Shaping a Nanobody Against a Bacterial Thioredoxin

The target, a thiol reductase thioredoxin from Actinomycetota (possibly one domain of it): MLVFFWSERSGPARRMESLLAHLARKERERLRVRRVDVDASPEVAERFKVEVVPTLVLVKNKQALARLEGRTSAPRIEAMLEPHLPPVLALA

The starting nanobody: QVQLQESGGGLVQAGGSLRLSCAASGSTFGIDVMGWYRQAPGKQRELVAAIYRSGDIEYANSVKGRFTISRDNAANTVYLQMNSLKPEDTAVYYCNVLRNIGAGVYRIYWGQGTQVTVSS

Modelled complex:
């Protein structure tokens, strides 16, 4: 599961939402994407030690496997995910 | 690196007023957003008011016309004047700061919270 930590009051975090919505649709067979508004749910951000937004955390079995802090790109996100996702048919 | 010191909470009767203050100290460069959130027992934390470095202001609909946010940029201090208080305003009020640290990254800071209790 990929967790997206964001804030309504942060422009860079909001701009990542459409990119992640696209990724969630593209990878719906292998990946679940959840959004956490850090202003509404600060306790969740604290549990994952998230102090900056935007932040992506890859979670499996309640364990953080990888994270990306700051604005990023689809290629960087996909590179972070690929070692941890189950094999997929070569469909592109 | 940013410390937030809140003050001004307490117990007040309905129709009364309180003024909250929150002073930011430490690494205060890049503070773009200062604001107040509140959380009542069993509810999610919600925006009350936010003020941007640009001077733009946001209010929750439930407090428009009763609450006024302001900021002193020289003192890195945000204020919330709360008038015509209602029992529904009872909550812990948290100061919030978003500091731009470059490269599209914002660091988030919270105060410890101050209790506001409005009796009927």
């Amino acid at each position: 599961m990929l967790v997206f930590f964001w804030s309504e009051r942060s422009g860079p975090a909001r701009r990542m939402e459409s990119l992640l919505a696209h990724l969630a649709r593209k990878e719906r067979e292998r990946l679940r994407v959840r959004r956490v508004d850090v202003d509404a749910s600060p306790e969740v951000a604290e549990r994952f030690k998230v102090e900056v937004v935007p932040t992506l955390v890859l979670v499996k079995n309640k364990q953080a496997l990888a994270r990306l802090e700051g604005r990023t790109s689809a290629p960087r996100i996909e590179a972070m995910l690929e070692p941890h996702l189950p094999p997929v048919l070569a469909l592109a | 690196q940013v410390q937030l010191q809140e003050s001004g909470g307490g117990l007040v009767q309905a129709g009364g007023s309180l003024r909250l203050s929150c002073a930011a100290s430490g690494s205060t460069f890049g503070i773009d957003v200062m604001g107040w959130y509140r959380q009542a027992p069993g509810k999610q934390r919600e925006l009350v008011a936010a003020i941007y470095r640009s001077g733009d202001i946001e209010y929750a609909n439930s407090v428009k016309g009763r609450f006024t946010i302001s900021r002193d940029n020289a003192a890195n201090t945000v204020y919330l004047q709360m008038n015509s208080l209602k029992p529904e305003d009872t909550a812990v009020y948290y100061c919030n700061v978003l500091r731009n640290i470059g490269a599209g990254v914002y660091r988030i800071y919270w105060g410890q919270g101050t209790q506001v209790t409005v009796s009927s």

The site includes the target's helical Arg9, Ser10 and Pro42, and loop residues around Pro12, Asp39, Glu51 to Val53, and Arg71. The nanobody starts with its CDR3 backbone hydrogen-bonded to the target's Glu51 and Val53, while its framework meets the region around Asp39. Numbering runs sequentially along each chain, not by an antibody scheme.

Every structure and outcome here is a computer prediction, and none is a laboratory measurement. Each design mutates the incumbent, the best design so far, and is compared with it. Mutations always refer to the binder.

Problem: In CDR3, Val105 rests on the target's Val52, while Tyr106 lies against its Ser10 and Pro12 and pairs backbones with its Val53. What does p.Val105Asp/p.Tyr106Val do?

Solution: Computed binding goes down, and the incumbent stays. The binder can no longer be placed reliably. A charge beside a nonpolar patch or the loss of the ring could be responsible.

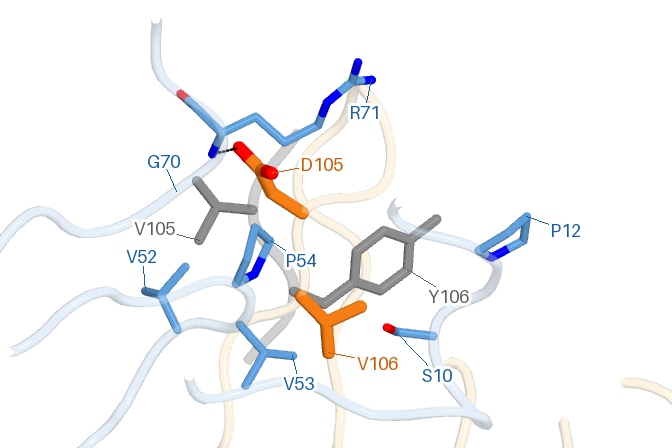
The p.Val105Asp/p.Tyr106Val mutations near the target's Pro12, Val52 and Val53, with old side chains gray, new ones orange and target residues blue. Throughout, dashed lines are the polar contacts of just the one model drawn; the description keeps to bonds found in a majority of the models.

Problem: The same pair, touching the target's Val52, Ser10, Pro12 and Val53, becomes p.Val105Ile/p.Tyr106Arg. How does this fare?

Solution: The modelled interface deteriorates, and the pair is dropped. The binding geometry is uncertain. Isoleucine is a mild change, so suspicion falls on replacing the ring with a flexible cation, though neither mutation is tested alone.

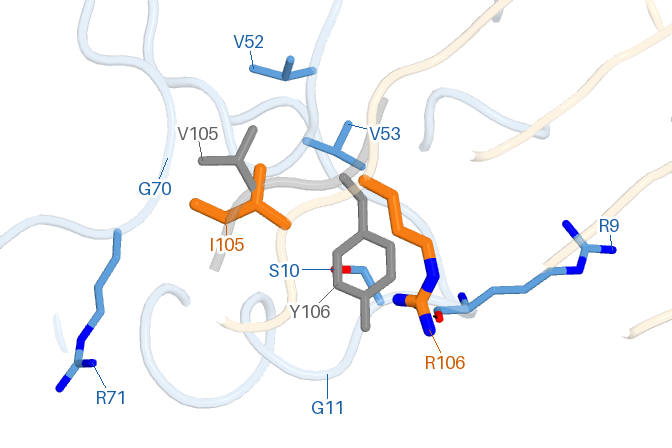
The p.Val105Ile/p.Tyr106Arg mutations near the target's Ser10, Val52 and Val53.

Problem: Tyr52 in CDR2 only grazes the target's Arg9. What follows from p.Tyr52Trp?

Solution: Computed binding is essentially unchanged, so tyrosine stays. The larger ring lies against that arginine, but the added contact brings no evident advantage.

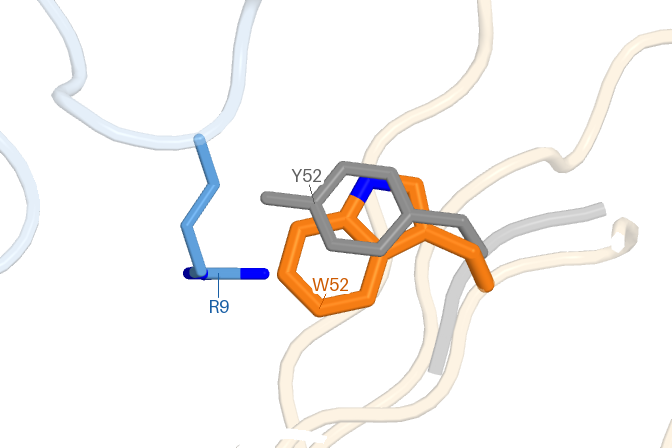
The p.Tyr52Trp mutation beside the target's Arg9.

Problem: Val33 in CDR1 sits against the target's Arg9. What is the effect of p.Val33Ile?

Solution: It is predicted to weaken binding and is set aside. No dependable arrangement emerges, so contacts cannot explain why so small an addition matters.

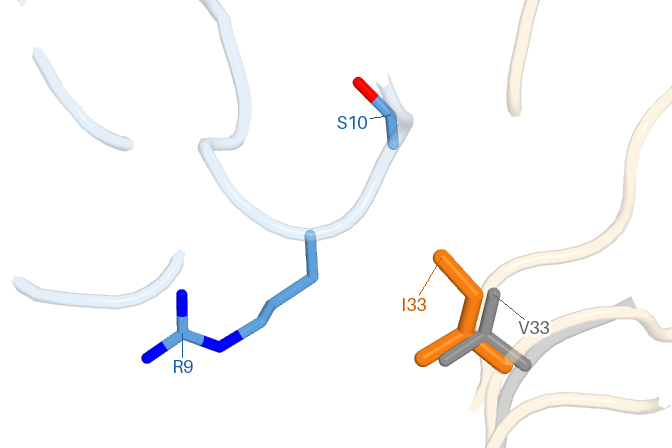
The p.Val33Ile mutation near the target's Arg9 and Ser10.

Problem: Tyr52 skims the target's Arg9, and Asn96 in CDR3 skims its Asp39. What about p.Tyr52Val/p.Asn96Ser?

Solution: Computed binding goes down, and both are discarded. The docking is unsettled. Even lightly touching side chains may help shape the binding surface, but the blame cannot be divided.

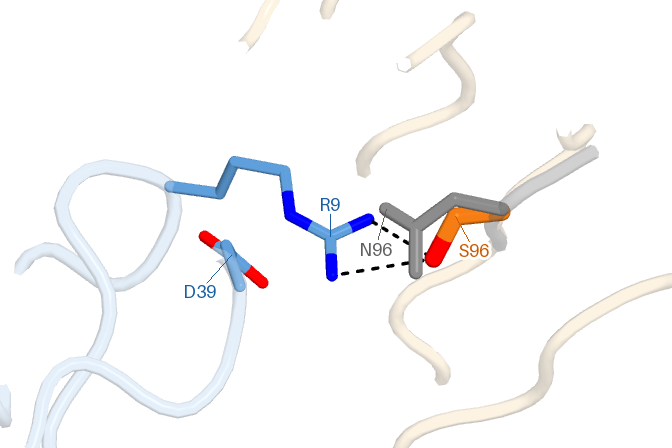
The p.Asn96Ser mutation near the target's Arg9 and Asp39.

Problem: Ala50 in CDR2 brushes the target's Arg9, and Tyr106 contacts its Ser10, Pro12 and Val53. How does p.Ala50Asp/p.Tyr106Val compare?

Solution: The modelled interface deteriorates, leaving the incumbent in place. Aspartate could in principle pair with arginine, but no trustworthy structure shows it. Again, a design lacking the ring at 106 fares poorly.

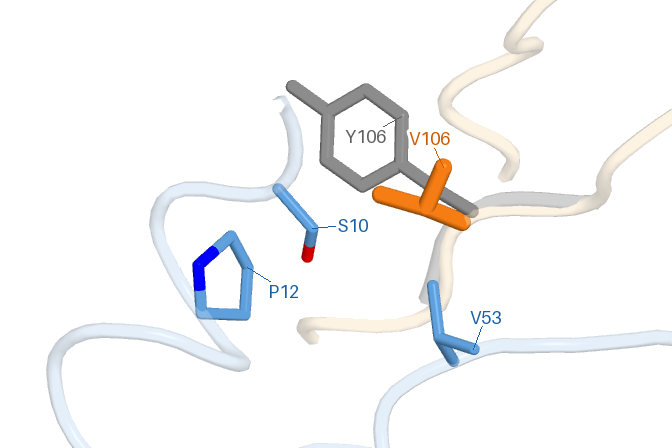
The p.Tyr106Val mutation near the target's Ser10, Pro12 and Val53.

Problem: In CDR3, Leu98 touches the target's Arg9, while Ile108 rests on its Val38 and Val53 and pairs backbones with its Glu51. What does p.Leu98Phe/p.Ile108Arg bring?

Solution: The pair is predicted to weaken binding and is not kept. The binder's position is doubtful. A charge among valines is a plausible cost, as is extra bulk at 98.

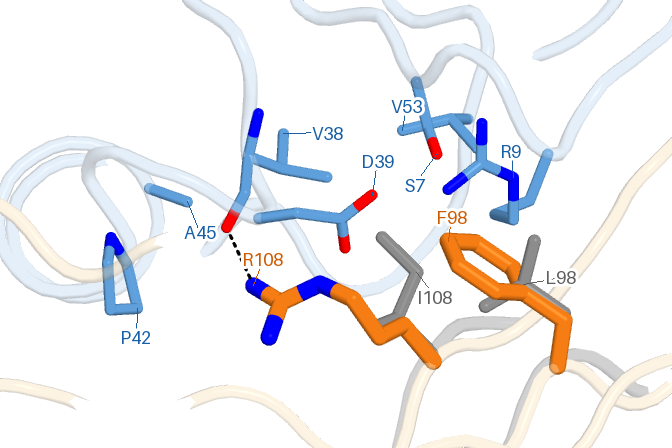
The p.Leu98Phe/p.Ile108Arg mutations near the target's Arg9, Val38 and Val53.

Problem: Tyr52 lies at the fringe of the target's Arg9. What happens with p.Tyr52Ile?

Solution: Computed binding goes down, so tyrosine remains. No clear docking results. Since tryptophan is tolerated and the designs with valine or isoleucine suffer, this position probably prefers an aromatic ring.

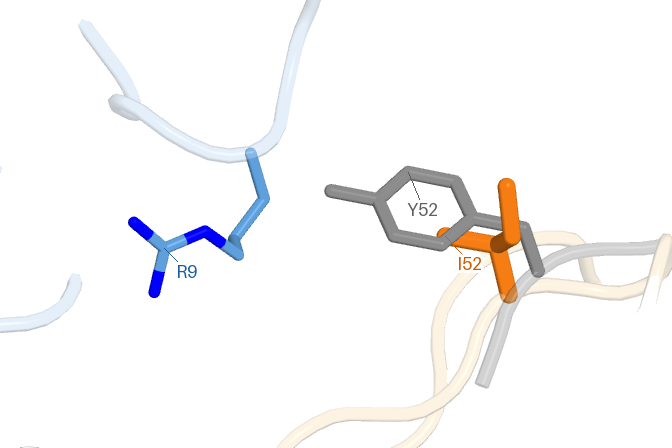
The p.Tyr52Ile mutation beside the target's Arg9.

Problem: Glu58 in CDR2 forms a salt bridge with the target's Arg9. What comes of p.Glu58Leu?

Solution: The modelled interface deteriorates, and glutamate stays. The complex is poorly defined. Leucine cannot offset the arginine's charge, which likely matters in this incumbent.

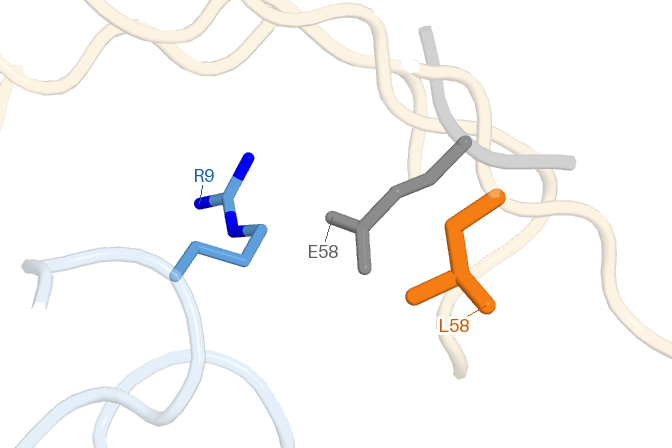
The p.Glu58Leu mutation beside the target's Arg9.

Problem: Gly104 in CDR3 makes only glancing contact with the target's Pro12, Val53, Pro54 and Arg71. How does p.Gly104Arg fare?

Solution: Computed binding goes up, and this becomes the incumbent. The new arginine sits near the target's Arg71, a like charge that hardly explains the gain. Replacing flexible glycine may instead reseat the loop: Ile101 now meets the target's Val52, and Val105 moves from there to its Gly70. Tyr106 leaves the target's Pro12, and framework Gln44 loses a hydrogen bond to its Ser41.

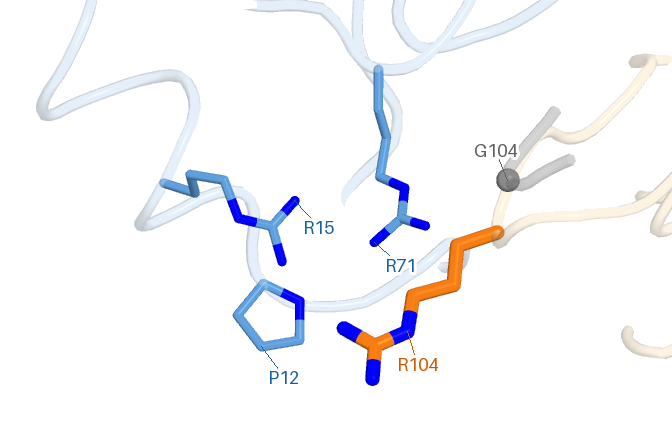
The p.Gly104Arg mutation near the target's Pro12, Arg15 and Arg71.

Problem: Val33 now only grazes the target's Arg9. What does p.Val33Ile do in this background?

Solution: It is predicted to weaken binding and is left out. Isoleucine reaches that arginine, but Leu98 loses the target's Ser10 and framework Trp110 loses its Asp39. The local gain may come at the expense of the fit elsewhere.

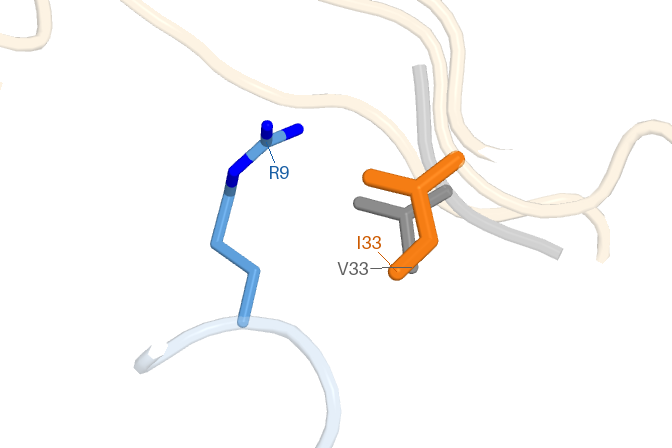
The p.Val33Ile mutation beside the target's Arg9.

Problem: Ala50 brushes the target's Arg9, and Ala103 in CDR3 brushes its Arg71. What is the result of p.Ala50Thr/p.Ala103Tyr?

Solution: The modelled interface improves greatly, and both are carried forward. Thr50 settles against the target's Arg9 and Tyr103 against its Arg71. Filling space beside arginines probably helps, and aromatic rings suit their flat charged ends, but neither mutation earns separate credit. Framework Tyr37 and Arg45 gain contacts, including with the target's Pro42 and Glu43, respectively. The Glu58 salt bridge disappears, as do contacts of Ile108 with the target's Val53 and Trp110 with its Asp39.

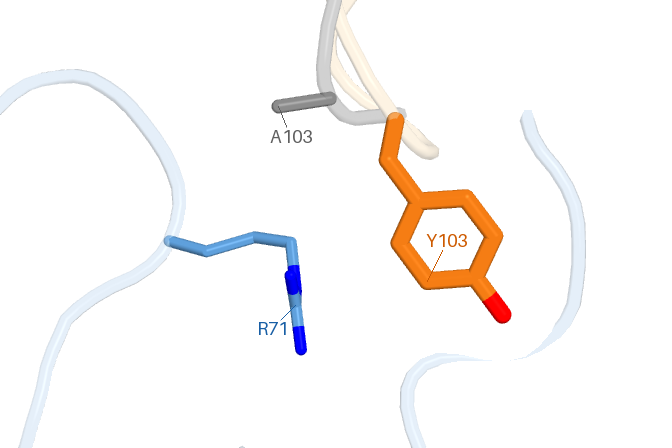
The p.Ala103Tyr mutation beside the target's Arg71.

Problem: With Thr50 and Tyr103 present, Val33 rests against the target's Arg9. What does p.Val33Ile do here?

Solution: Computed binding goes up, making this the incumbent. Ile33 touches the target's Arg9 and Ser10. Thr50 gains a hydrogen bond to that arginine, while Tyr37 lets go of it and loses a hydrogen bond to the target's Asp39. The mutation that hurt earlier now helps, perhaps because threonine offers the arginine an alternative partner.

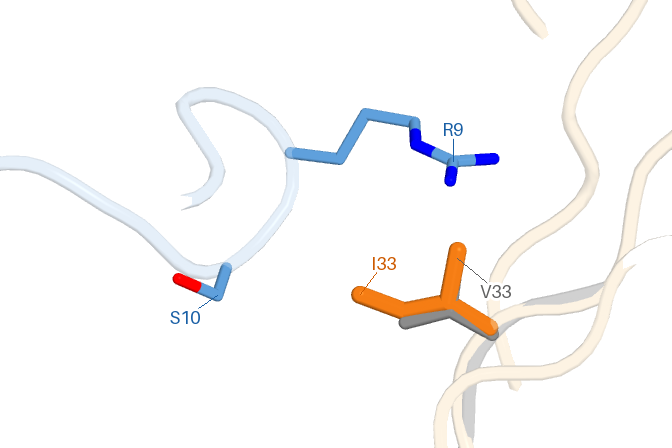
The p.Val33Ile mutation next to the target's Arg9 and Ser10.

Problem: Ile108 lies against the target's Val38 and Glu51, pairing backbones with the latter. What about p.Ile108Arg alone?

Solution: Computed binding goes down sharply, and isoleucine stays. Arginine keeps the backbone pairing and the valine contact, and adds a hydrogen bond to the backbone of the target's Val50. However, framework Tyr37, Arg45 and Leu47 lose contacts with the target's Asp39, Glu43 and Arg9, respectively. A long, charged side chain seems to unsettle the neighbouring framework.

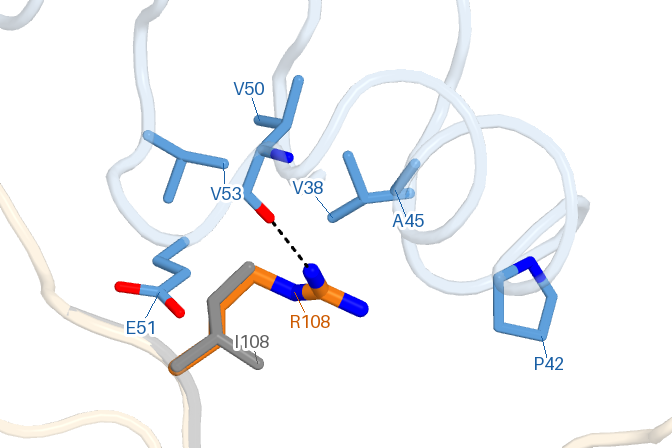
The p.Ile108Arg mutation near the target's Val38, Val50 and Glu51.

Problem: Asn96 hydrogen-bonds to the target's Arg9. How does p.Asn96Asp compare?

Solution: The modelled interface deteriorates severely, so asparagine remains. Aspartate forms a salt bridge with that arginine, and Tyr37 regains hydrogen bonds to the target's Arg9 and Asp39, but Arg45 loses its bond to the target's Glu43. Burying an acid near the target's own Asp39 may cost more than the bridge returns.

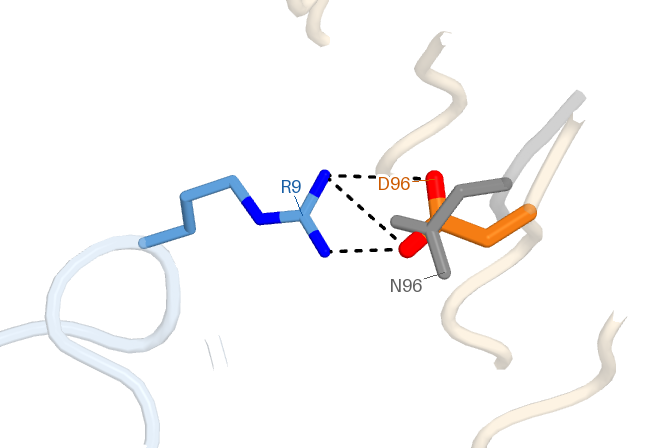
The p.Asn96Asp mutation beside the target's Arg9.

Problem: Leu98 skims the target's Ser7 and Arg9, while Tyr106 touches its Ser10 and pairs backbones with its Val53. What does p.Leu98Phe/p.Tyr106Phe do?

Solution: The pair is predicted to weaken binding and is discarded. Phe98 presses against the target's Ser7 and Arg9, and Phe106 preserves tyrosine's contacts. Tyr37 swaps its bond to the backbone of the target's Asp39 for others to that residue and Arg9. Either the added bulk or the missing hydroxyl could be at fault.

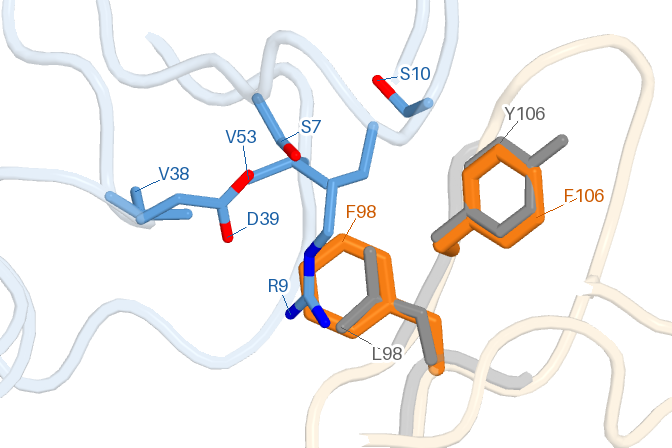
The p.Leu98Phe/p.Tyr106Phe mutations near the target's Ser7, Arg9, Ser10 and Val53.

Problem: Ile33 contacts the target's Arg9 and Ser10, and Val105 its Gly70 and Arg71. What follows from p.Ile33Val/p.Val105Ala?

Solution: Computed binding goes down steeply, and the incumbent holds. Val33 no longer reaches the target's Ser10, Ala105 scarcely meets the target, and Thr50 and Leu47 lose interactions with its Arg9. Both shortened side chains probably loosen the fit.

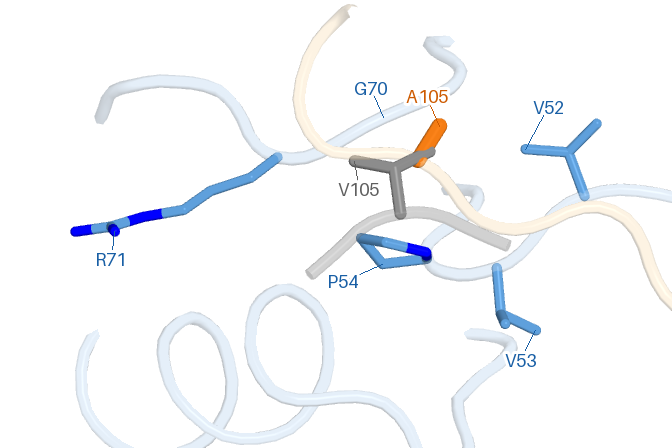
The p.Val105Ala mutation near the target's Val52, Gly70 and Arg71.

The best design overall carries p.Val33Ile/p.Ala50Thr/p.Ala103Tyr/p.Gly104Arg. Its interface is confidently modelled, and its predicted binding is far better than at the start.

The final nanobody: QVQLQESGGGLVQAGGSLRLSCAASGSTFGIDIMGWYRQAPGKQRELVATIYRSGDIEYANSVKGRFTISRDNAANTVYLQMNSLKPEDTAVYYCNVLRNIGYRVYRIYWGQGTQVTVSS

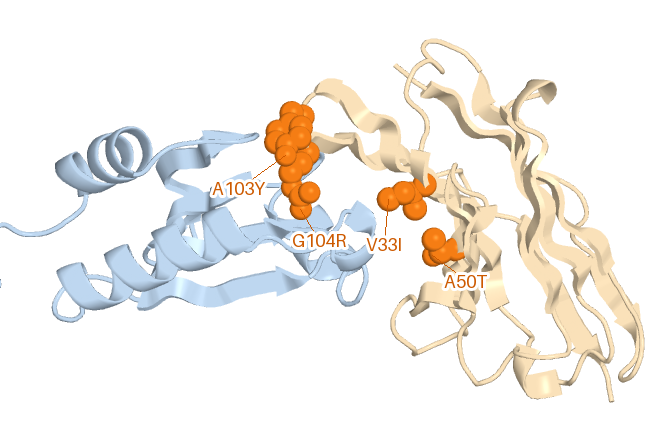
The final complex, with the target pale blue, the binder pale orange and side chains that differ from the start as orange spheres.

So what does this target want? The predictions favor enclosing its Arg9 with neutral side chains: aliphatic Ile33 and Leu47, aromatic Tyr52, and hydrogen-bonding Thr50 and Asn96. Isoleucine at 33 pays only once Thr50 and Tyr103 are present.

In CDR3, they favor backbone pairing with the target's Val53 and Glu51 through Tyr106 and nonpolar Ile108, with Arg107 bridging to that glutamate. Ile101 covers the target's Val52, Tyr103 and Val105 flank its Arg71, and Arg104 hydrogen-bonds to the backbone of its Pro12. Framework Tyr37, Arg45 and Trp110 surround the target's Pro42, with Arg45 also bridging to its Glu46.

The predictions argue against aspartate at 96, arginine at 108 and aliphatic replacements at 52. Less firmly, because these come only in pairs, they disfavor replacing Tyr106, enlarging Leu98 or shrinking Val105. A new salt bridge or hydrogen bond is favored only when the rest of the modelled interface can accommodate it.